# Reading an antibody interface with a viral DNA mismatch repair protein

The starting design is an antibody Fv, with heavy and light variable domains, set against a DNA mismatch repair protein from unclassified Caudoviricetes, possibly just one domain of it.

Target sequence: MDIRSKVFETVENAVNNDKRYNEYFIIVRGDGFYYVVGKDAITLRLILDLNSCKDMVSFASDKLDEILSKIIRNGFRVAIIPIK

Starting design: VH: QVQLTESGPGLVAPSQSLSITCTVSGFSLEGYQFHWVRQPPGKGLEWLVVIFILGFALYNSALKSRLSISKDNSKSQVFLKMNSLQTDDTAMYYCARGYDMGYWGQGTTLTVSS VL: DIELTQSPATLSVTPGDSVSLSCRASQSVLKYLHWYQQKSHESPRLLIKYVSTLASGIPSRFSGSGSGTDFTLSINSVETEDFGMYFCQQTFGYPITFGGGTKLEIK

The predicted pose of the binder on its target:
Amino acid sequence: MDIRSKVFETVENAVNNDKRYNEYFIIVRGDGFYYVVGKDAITLRLILDLNSCKDMVSFASDKLDEILSKIIRNGFRVAIIPIK
Amino acid sequence: QVQLTESGPGLVAPSQSLSITCTVSGFSLEGYQFHWVRQPPGKGLEWLVVIFILGFALYNSALKSRLSISKDNSKSQVFLKMNSLQTDDTAMYYCARGYDMGYWGQGTTLTVSS
Amino acid sequence: DIELTQSPATLSVTPGDSVSLSCRASQSVLKYLHWYQQKSHESPRLLIKYVSTLASGIPSRFSGSGSGTDFTLSINSVETEDFGMYFCQQTFGYPITFGGGTKLEIK
């Protein structure tokens, strides 16, 4: 099973069903990991000084507070949603 | 009152470099992302770059080797530098504020001609 | 790059007519699709964000619909101040891209 496809589908369903998510930086909660996809992933890679153009980032659960702080300091509102 | 005003050299010869400035007023520059967008005469809009609040930038890959964006919070200014100008860089250049690009300047014309 | 194709290129109407402008994306942009108006010699003006949310100060005769790859801007009962260019824009991916525009002109 393709985790990337599950994460993209989770984000798509959220954005399609609830207009509030349209303006949020979206983090998807999985088992032991968090995921970011699309333009938010590209933005996050820039924030984390990572040399990549990939449209997906993952990080371990114990890094959430650190990473979330950097996202918020860049002026984003954040939504954390469970993987479906 | 939110205001963005672009200024630049107007006319530049091919192969030279330029700097275009966006001066803002009515809000704090530090709180927002800024974009540069250009529009050749009679044509559509081309996105060039965004600078994020903490100074990171993401460039249109087609132009990345020739572009540099920076800002000076104390002067309330955002700068676009562009190298190796060619005649097809002739366009109106706009700065725009925010993720949604809800506020735009009036634009400044750049003509690249011999 | 995500291409946005607008149709028709030009739309000639009489004030009071209702119109629809089409924007089609080369791949899904979910709901990250926005509409701008640009009158002659002016900068673009944000009309609609996220497919269907009117920007501040925009009259209710403007509306948007669609999702994924196929989007529509509708103007109910066109007024004389509505003539000009209309561009769609996607912010799903980088680079941010705009459609080629639809010119709305008086018949």
């Amino acid at each position: 099973m393709d985790i990337r496809s599950k994460v993209f589908e989770t984000v798509e369903n959220a954005v399609n069903n609830d207009k509030r998510y349209n303006e949020y930086f979206i983090i998807v909660r999985g088992d032991g990991f968090y995921y970011v996809v699309g333009k938010d992933a590209i933005t996050l890679r820039l924030i984390l000084d990572l040399n990549s153009c990939k449209d997906m980032v993952s990080f371990a659960s114990d890094k959430l507070d650190e990473i979330l702080s950097k996202i918020i300091r860049n002026g984003f509102r954040v939504a954390i949603i469970p993987i479906k | 009152q939110v205001q963005l005003t672009e200024s630049g050299p107007g006319l530049v010869a091919p192969s030279q470099s330029l700097s275009i400035t966006c001066t803002v007023s009515g809000f704090s520059l530090e709180g927002y992302q800024f974009h540069w967008v250009r529009q050749p005469p009679g044509k559509g809009l081309e996105w060039l770059v965004v600078i994020f609040i903490l100074g990171f930038a993401l460039y249109n890959s087609a132009l990345k080797s020739r572009l540099s964006i920076s800002k000076d919070n104390s002067k309330s200014q955002v700068f676009l530098k562009m190298n190796s100008l060619q005649t097809d860089d002739t366009a109106m250049y706009y700065c725009a504020r925010g993720y949604d690009m809800g506020y735009w300047g009036q634009g400044t014309t750049l003509t690249v001609s011999s | 790059d995500i291409e946005l194709t607008q149709s028709p290129a030009t739309l000639s109407v009489t004030p009071g007519d209702s119109v629809s402008l089409s924007c089609r994306a080369s791949q899904s942009v979910l709901k990250y699709l926005h509409w701008y108006q640009q009158k002659s010699h002016e900068s673009p003006r944000l009309l609609i964000k996220y497919v269907s949310t009117l920007a501040s100060g925009i009259p209710s005769r403007f509306s948007g619909s669609g999702s994924g790859t196929d989007f529509t801007l509708s103007i109910n009962s066109v007024e004389t101040e509505d003539f000009g260019m209309y561009f769609c824009q996607q912010t799903f991916g980088y680079p941010i891209t705009f459609g080629g525009g639809t010119k709305l002109e008086i018949k």

Every structure and effect on binding here is a computed guess, presumably a reasonable one, and none has been measured. Numbering is sequential along each chain, and residues marked heavy or light belong to the binder.

In CDR-H2, heavy F52, I53, L54, F56 and L58 cover target I42, T43, L46, I47, R73, N74 and F76. Heavy Y99 in CDR-H3 and light Y94 in CDR-L3 meet target K39. Light L30 and K31 in CDR-L1 lie along the target helix bearing E12 and V15, while CDR-L2 reaches target K19, N22 and E23. Each mutant is made from and compared with the incumbent, the best design so far.

## CDR-H2 and the light-chain loops

Mutant 1. What follows from heavy F52->I + heavy L58->K + light Y94->R?

Result: A large predicted loss. In the incumbent, heavy F52 rests against target T43 and F76, heavy L58 against target I42 and L46, and light Y94 against target K39 and I42. The mutant cannot be placed reliably. Two new positive charges plausibly suit this greasy, lysine-bordered surface poorly, but no single mutation can be blamed.

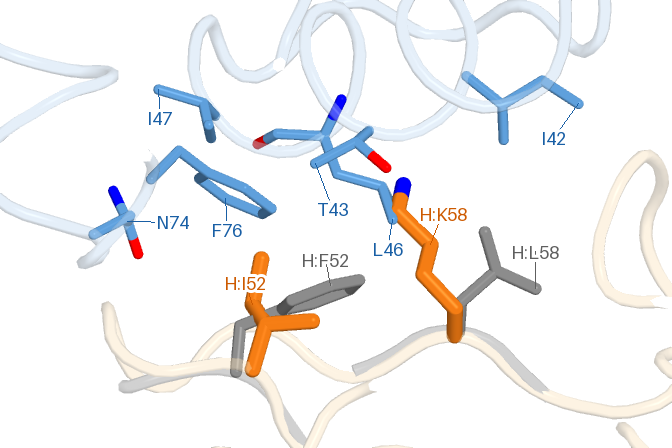
Heavy F52->I + heavy L58->K are overlaid on the earlier pose near target I42, T43, L46 and F76, with old side chains gray, new ones orange and target residues blue. Here and below, any dashes link polar atoms that lie close in one sampled model; the description keeps to bonds found in a majority of the models.

Mutant 2. How does heavy L54->T + light L30->I + light Y32->N fare?

Result: It is expected to be a much weaker binder. Heavy L54 originally contacts target R73 and N74, light L30 meets target E12, and light Y32 skims the surface around target N22 and K39. With no trustworthy pose for the mutant, contacts cannot show which mutation matters.

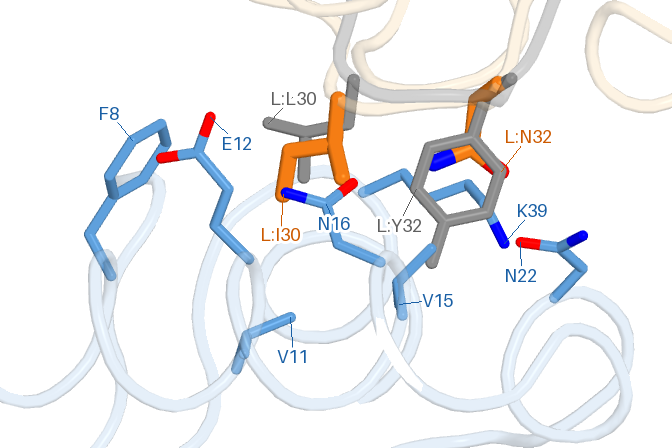
Light L30->I + light Y32->N appear with target E12, V15, N22 and K39.

Mutant 3. Does heavy I53->V alone make a difference?

Result: Yes, a predicted loss. Both side chains lie against target N74. Valine is one carbon smaller and may fill the space less well, though the contacts offer no clear explanation.

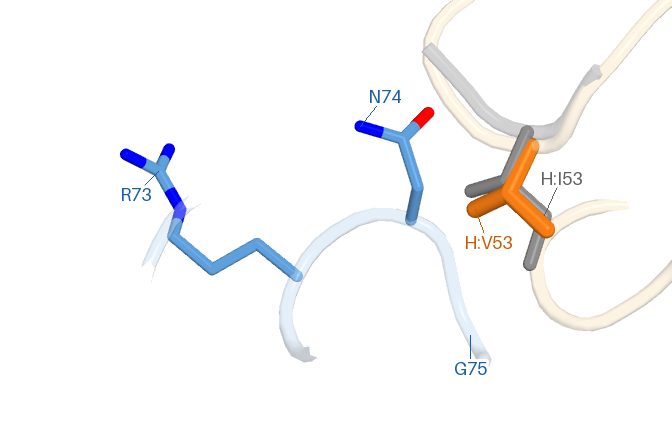
Heavy I53->V is shown beside target R73, N74 and G75.

Mutant 4. What does light L30->Y do?

Result: The predicted loss is large. Leucine sits against target E12, whereas the tyrosine mutant finds no dependable placement. A bulky ring may be hard to accommodate against this helix.

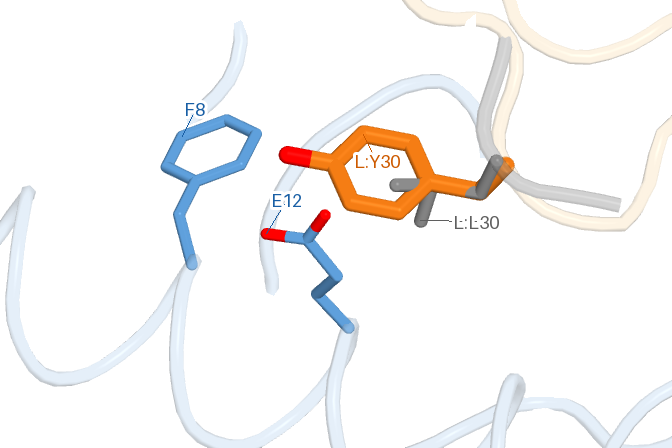
Light L30->Y is overlaid on the earlier pose near target F8 and E12.

Mutant 5. What is the effect of light T91->S?

Result: Predicted binding is essentially unchanged. Either residue only grazes target K39, so the methyl group seems to matter little here. Light Y50 loses its hydrogen bond to the backbone of target N22 at no evident cost. The starting design remains the incumbent.

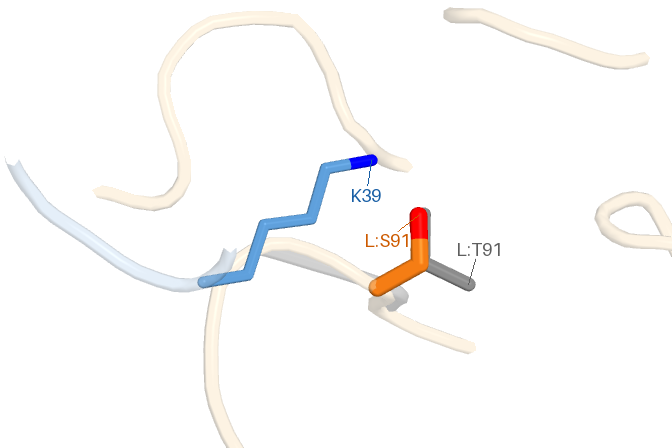
Light T91->S is drawn with target K39.

Mutant 6. How does heavy F56->L + light G93->S compare?

Result: A predicted gain, and both mutations are carried forward. Heavy F56 touches target L46 and I47, while the leucine keeps only I47. Light S93 brushes target G38, K39 and I42, where glycine has no lasting contact.

Elsewhere, light L30 gains target V11 and heavy Y99 gains target E23, although hydrogen bonds to target N74 and K19 disappear and heavy D100 nears the like charge of target E23. The interface seems to resettle, and neither mutation can take sole credit.

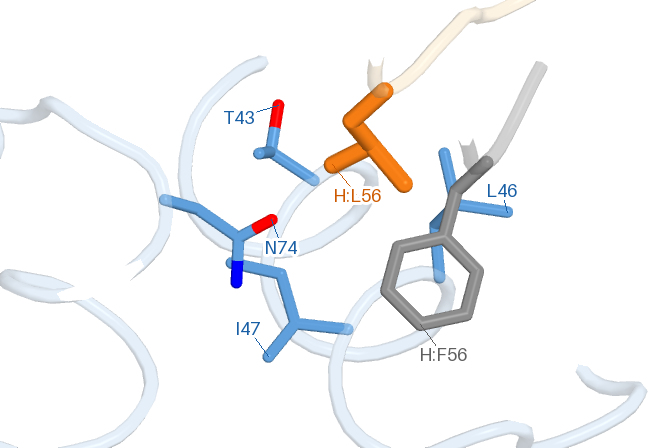
Heavy F56->L appears among target T43, L46, I47 and N74.

Mutant 7. What comes of adding a hydroxyl through heavy F52->Y?

Result: The mutant is expected to be a weaker binder. Tyrosine retains the contacts with target T43 and F76, adds target L46 and hydrogen-bonds to T43. However, heavy L58 loses target L46 and heavy Y99 loses target E23. The hydroxyl may displace its neighbours, or cost more to strip of water than its bond repays.

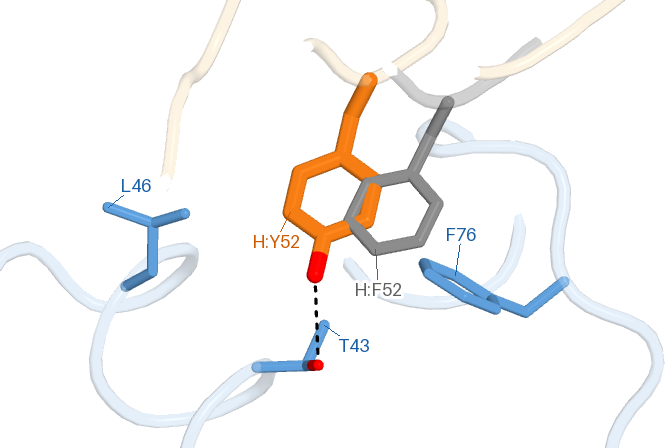
Heavy F52->Y is shown with target T43, L46 and F76.

## CDR-L1 and CDR-L3

Mutant 8. What happens with light K31->S + light Y32->T + light Y94->R?

Result: A large loss is predicted. In the incumbent, light K31 lies against target V15 and N16, light Y32 makes glancing contacts, and light Y94 meets target K39 and I42. The mutant's pose is uncertain. As in mutant 1, arginine near target K39 suggests charge repulsion, but again it is not tested alone.

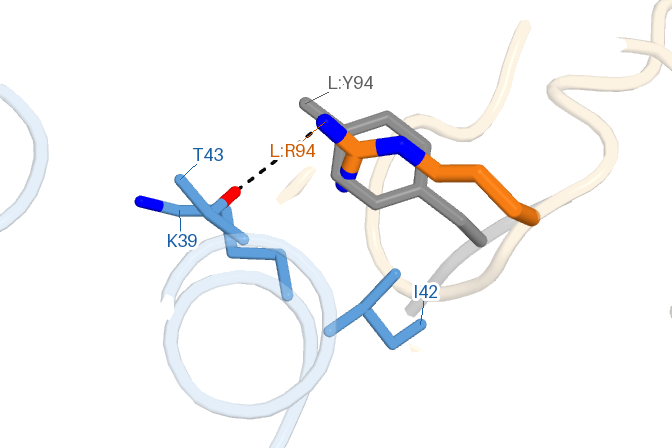
Light Y94->R is drawn beside target K39, I42 and T43.

Mutant 9. What comes of removing a hydroxyl through light Y94->F?

Result: A large predicted gain makes this the new incumbent. Phenylalanine preserves the ring's contacts with target K39 and I42. Meanwhile heavy Y99 gains hydrogen bonds to target T43 and the backbone of target K39 and D40. Heavy Y99 and D100 both leave target E23, easing a like-charge encounter, and heavy L58 gives up target L46. Removing the hydroxyl plausibly lets heavy Y99 settle into a better position.

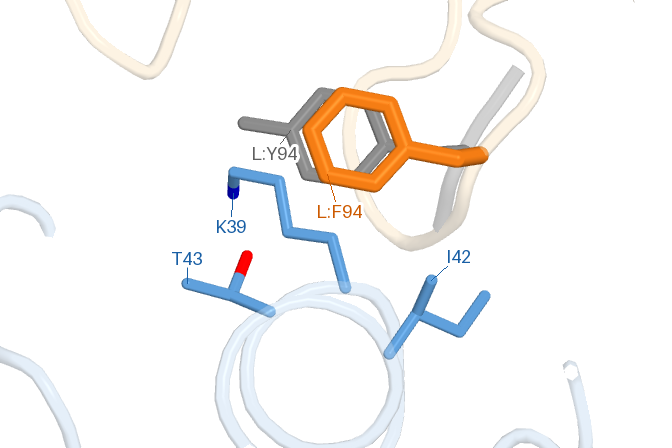
Light Y94->F is drawn beside target K39, I42 and T43.

Mutant 10. Where does heavy I53->V + light L30->I + light K31->N lead?

Result: This is expected to be a stronger binder, and all three mutations enter the incumbent. Heavy V53 keeps target N74 but drops G75, and light I30 touches target V11 and E12 just as leucine does. Light N31 keeps target V15 and trades contact with target N16 for a hydrogen bond to target N22. Light Y50 loses its own bond to that residue's backbone, but it and light S52 now hydrogen-bond to target K19.

The asparagine is a tempting explanation, since heavy I53->V alone gives a predicted loss on the starting design, but no mutant isolates it.

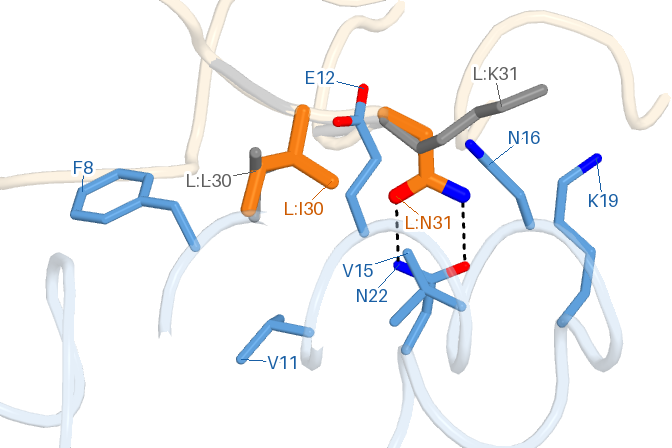
Light L30->I + light K31->N appear with target V11, E12, V15, N16, K19 and N22.

Mutant 11. How does the design respond to light F92->S?

Result: With a large predicted loss. The ring nestles against target F8, V37 and G38, whereas serine retains only the backbone-to-backbone hydrogen bond with target K39. Heavy Y99 also loses its bonds to target K39 and D40. Despite some new contacts elsewhere, this hydrophobic anchor appears hard to replace, and it may steady the neighbouring polar network.

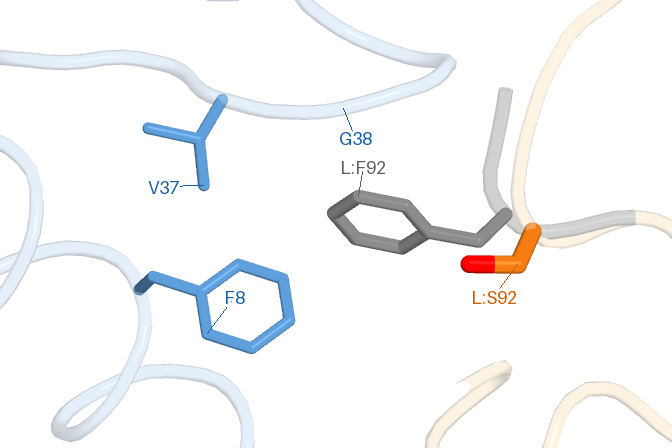
Light F92->S is shown with target F8, V37 and G38.

## Around target K19 and K39

Mutant 12. Does light S52->R change anything?

Result: Predicted binding stays about level, and the incumbent stands. Serine's hydrogen bond to target K19 gives way to simple contact by arginine, and light Y50 loses its hold on that lysine. This part of the interface seems fairly tolerant.

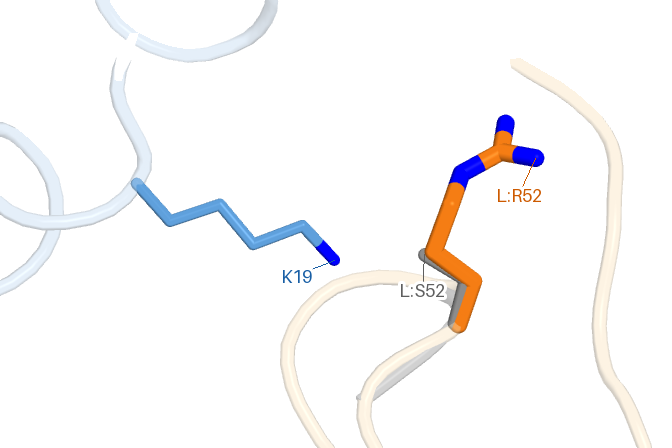
Light S52->R appears next to target K19.

Mutant 13. What is the outcome of heavy D100->S?

Result: A predicted loss. In the incumbent the aspartate forms a salt bridge with target K39, while serine makes no persistent contact. Heavy Y99 loses its bonds to the backbone of target K39 and D40, and light F92 slips off target V37. Light Y50 picks up target E23, apparently too little to offset the missing charge pair.

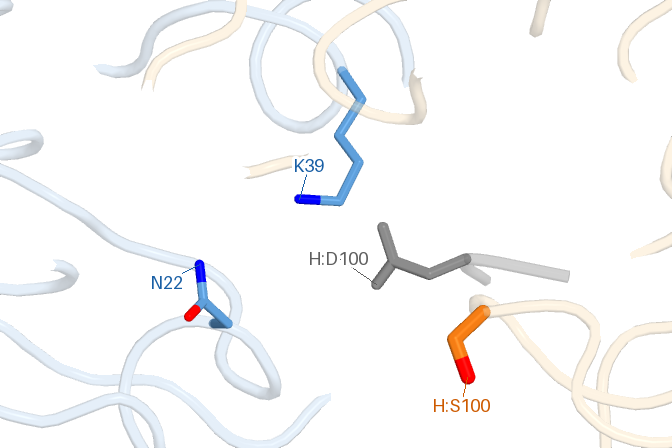
Heavy D100->S is drawn with target N22 and K39.

Mutant 14. How does heavy G102->D + light S52->D + light T91->S perform?

Result: It is expected to be a weaker binder. Heavy position 102 has no stable target contact either way, and light D52 turns a hydrogen bond with target K19 into a salt bridge. However, light T91 in this incumbent makes a backbone hydrogen bond to target K39, which serine only grazes, and heavy Y99 loses its bonds to target K39 and D40. Those losses may outweigh the new bridge, though the responsible mutation is unclear.

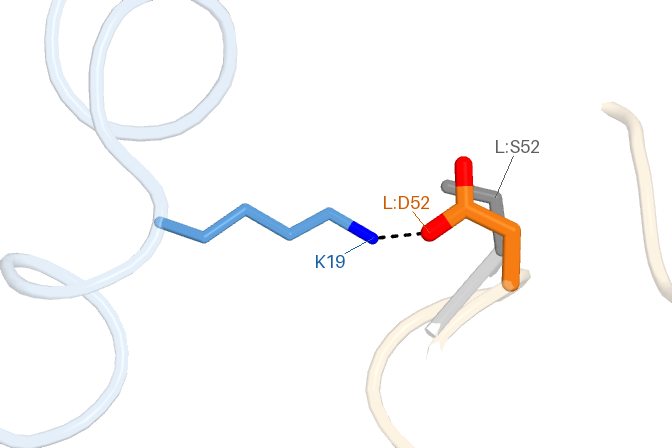
Light S52->D appears next to target K19.

Mutant 15. What does light Q27->F + light Y32->E bring?

Result: A large predicted loss. Light Q27 has only a faint contact with target D55, which phenylalanine lacks. Light Y32 rests on target N22, whereas glutamate forms a salt bridge with target K39. Light K49 also gains a bridge to target E23, yet heavy Y99 again loses its bonds to target K39 and D40. Glutamate may pull the lysine out of a favourable arrangement, but the two mutations are not separated.

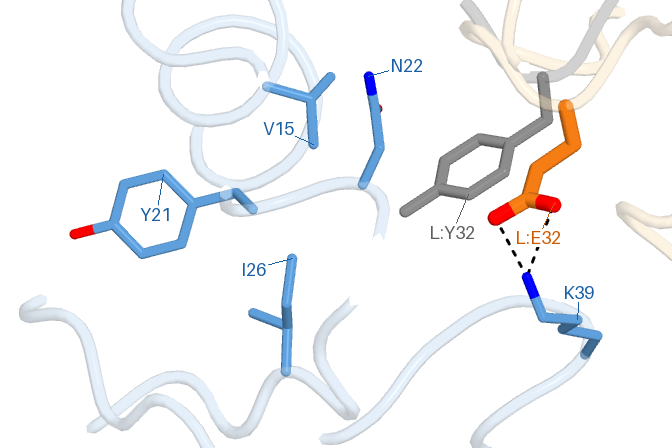
Light Y32->E is shown among target V15, Y21, N22, I26 and K39.

## The whole interface

The best design overall is mutant 10, expected to be a much stronger binder than the start, with a confidently modelled interface. It carries heavy I53->V + heavy F56->L + light L30->I + light K31->N + light G93->S + light Y94->F.

Final design: VH: QVQLTESGPGLVAPSQSLSITCTVSGFSLEGYQFHWVRQPPGKGLEWLVVIFVLGLALYNSALKSRLSISKDNSKSQVFLKMNSLQTDDTAMYYCARGYDMGYWGQGTTLTVSS VL: DIELTQSPATLSVTPGDSVSLSCRASQSVINYLHWYQQKSHESPRLLIKYVSTLASGIPSRFSGSGSGTDFTLSINSVETEDFGMYFCQQTFSFPITFGGGTKLEIK

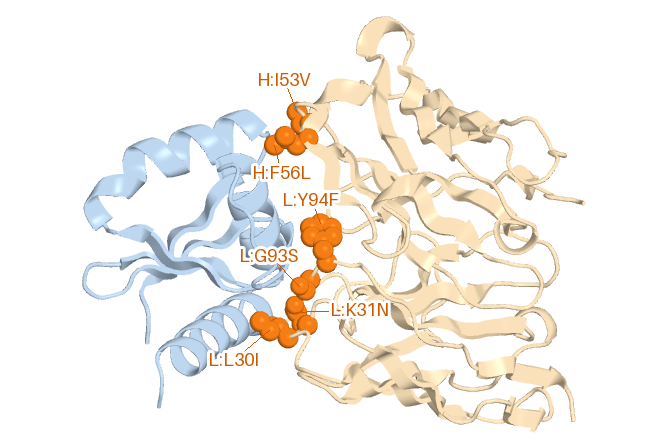
The whole final complex shows the target in pale blue and the binder in pale orange, with side chains that differ from the start as orange spheres.

The predictions favor a binder organised around target K39. Heavy D100 supplies a negative charge, heavy Y99 hydrogen-bonds to target K39, D40 and T43, and light T91 and F92 add backbone bonds. Hydrophobic rings flank this network: light F92 covers target F8, V37 and G38, and at light position 94 phenylalanine is strongly preferred to tyrosine.

Over target I42, L46, I47 and F76, they favor nonpolar CDR-H2 side chains, with phenylalanine at heavy position 52 and leucines serving at heavy 56 and 58. In CDR-L1, the favored combination is an aliphatic residue at light 30, asparagine at light 31 and tyrosine at light 32, although the last two are only varied alongside other mutations. Light 52 accepts serine or arginine.

The predictions argue against tyrosine at light 30 or heavy 52, against giving up the ring of light F92 or the charge of heavy D100, and, less certainly, against positive charges near target K39 and I42. An extra salt bridge brings no predicted gain in the mutants where heavy Y99 loses its hydrogen bonds to target K39 and D40, so preserving that network comes first.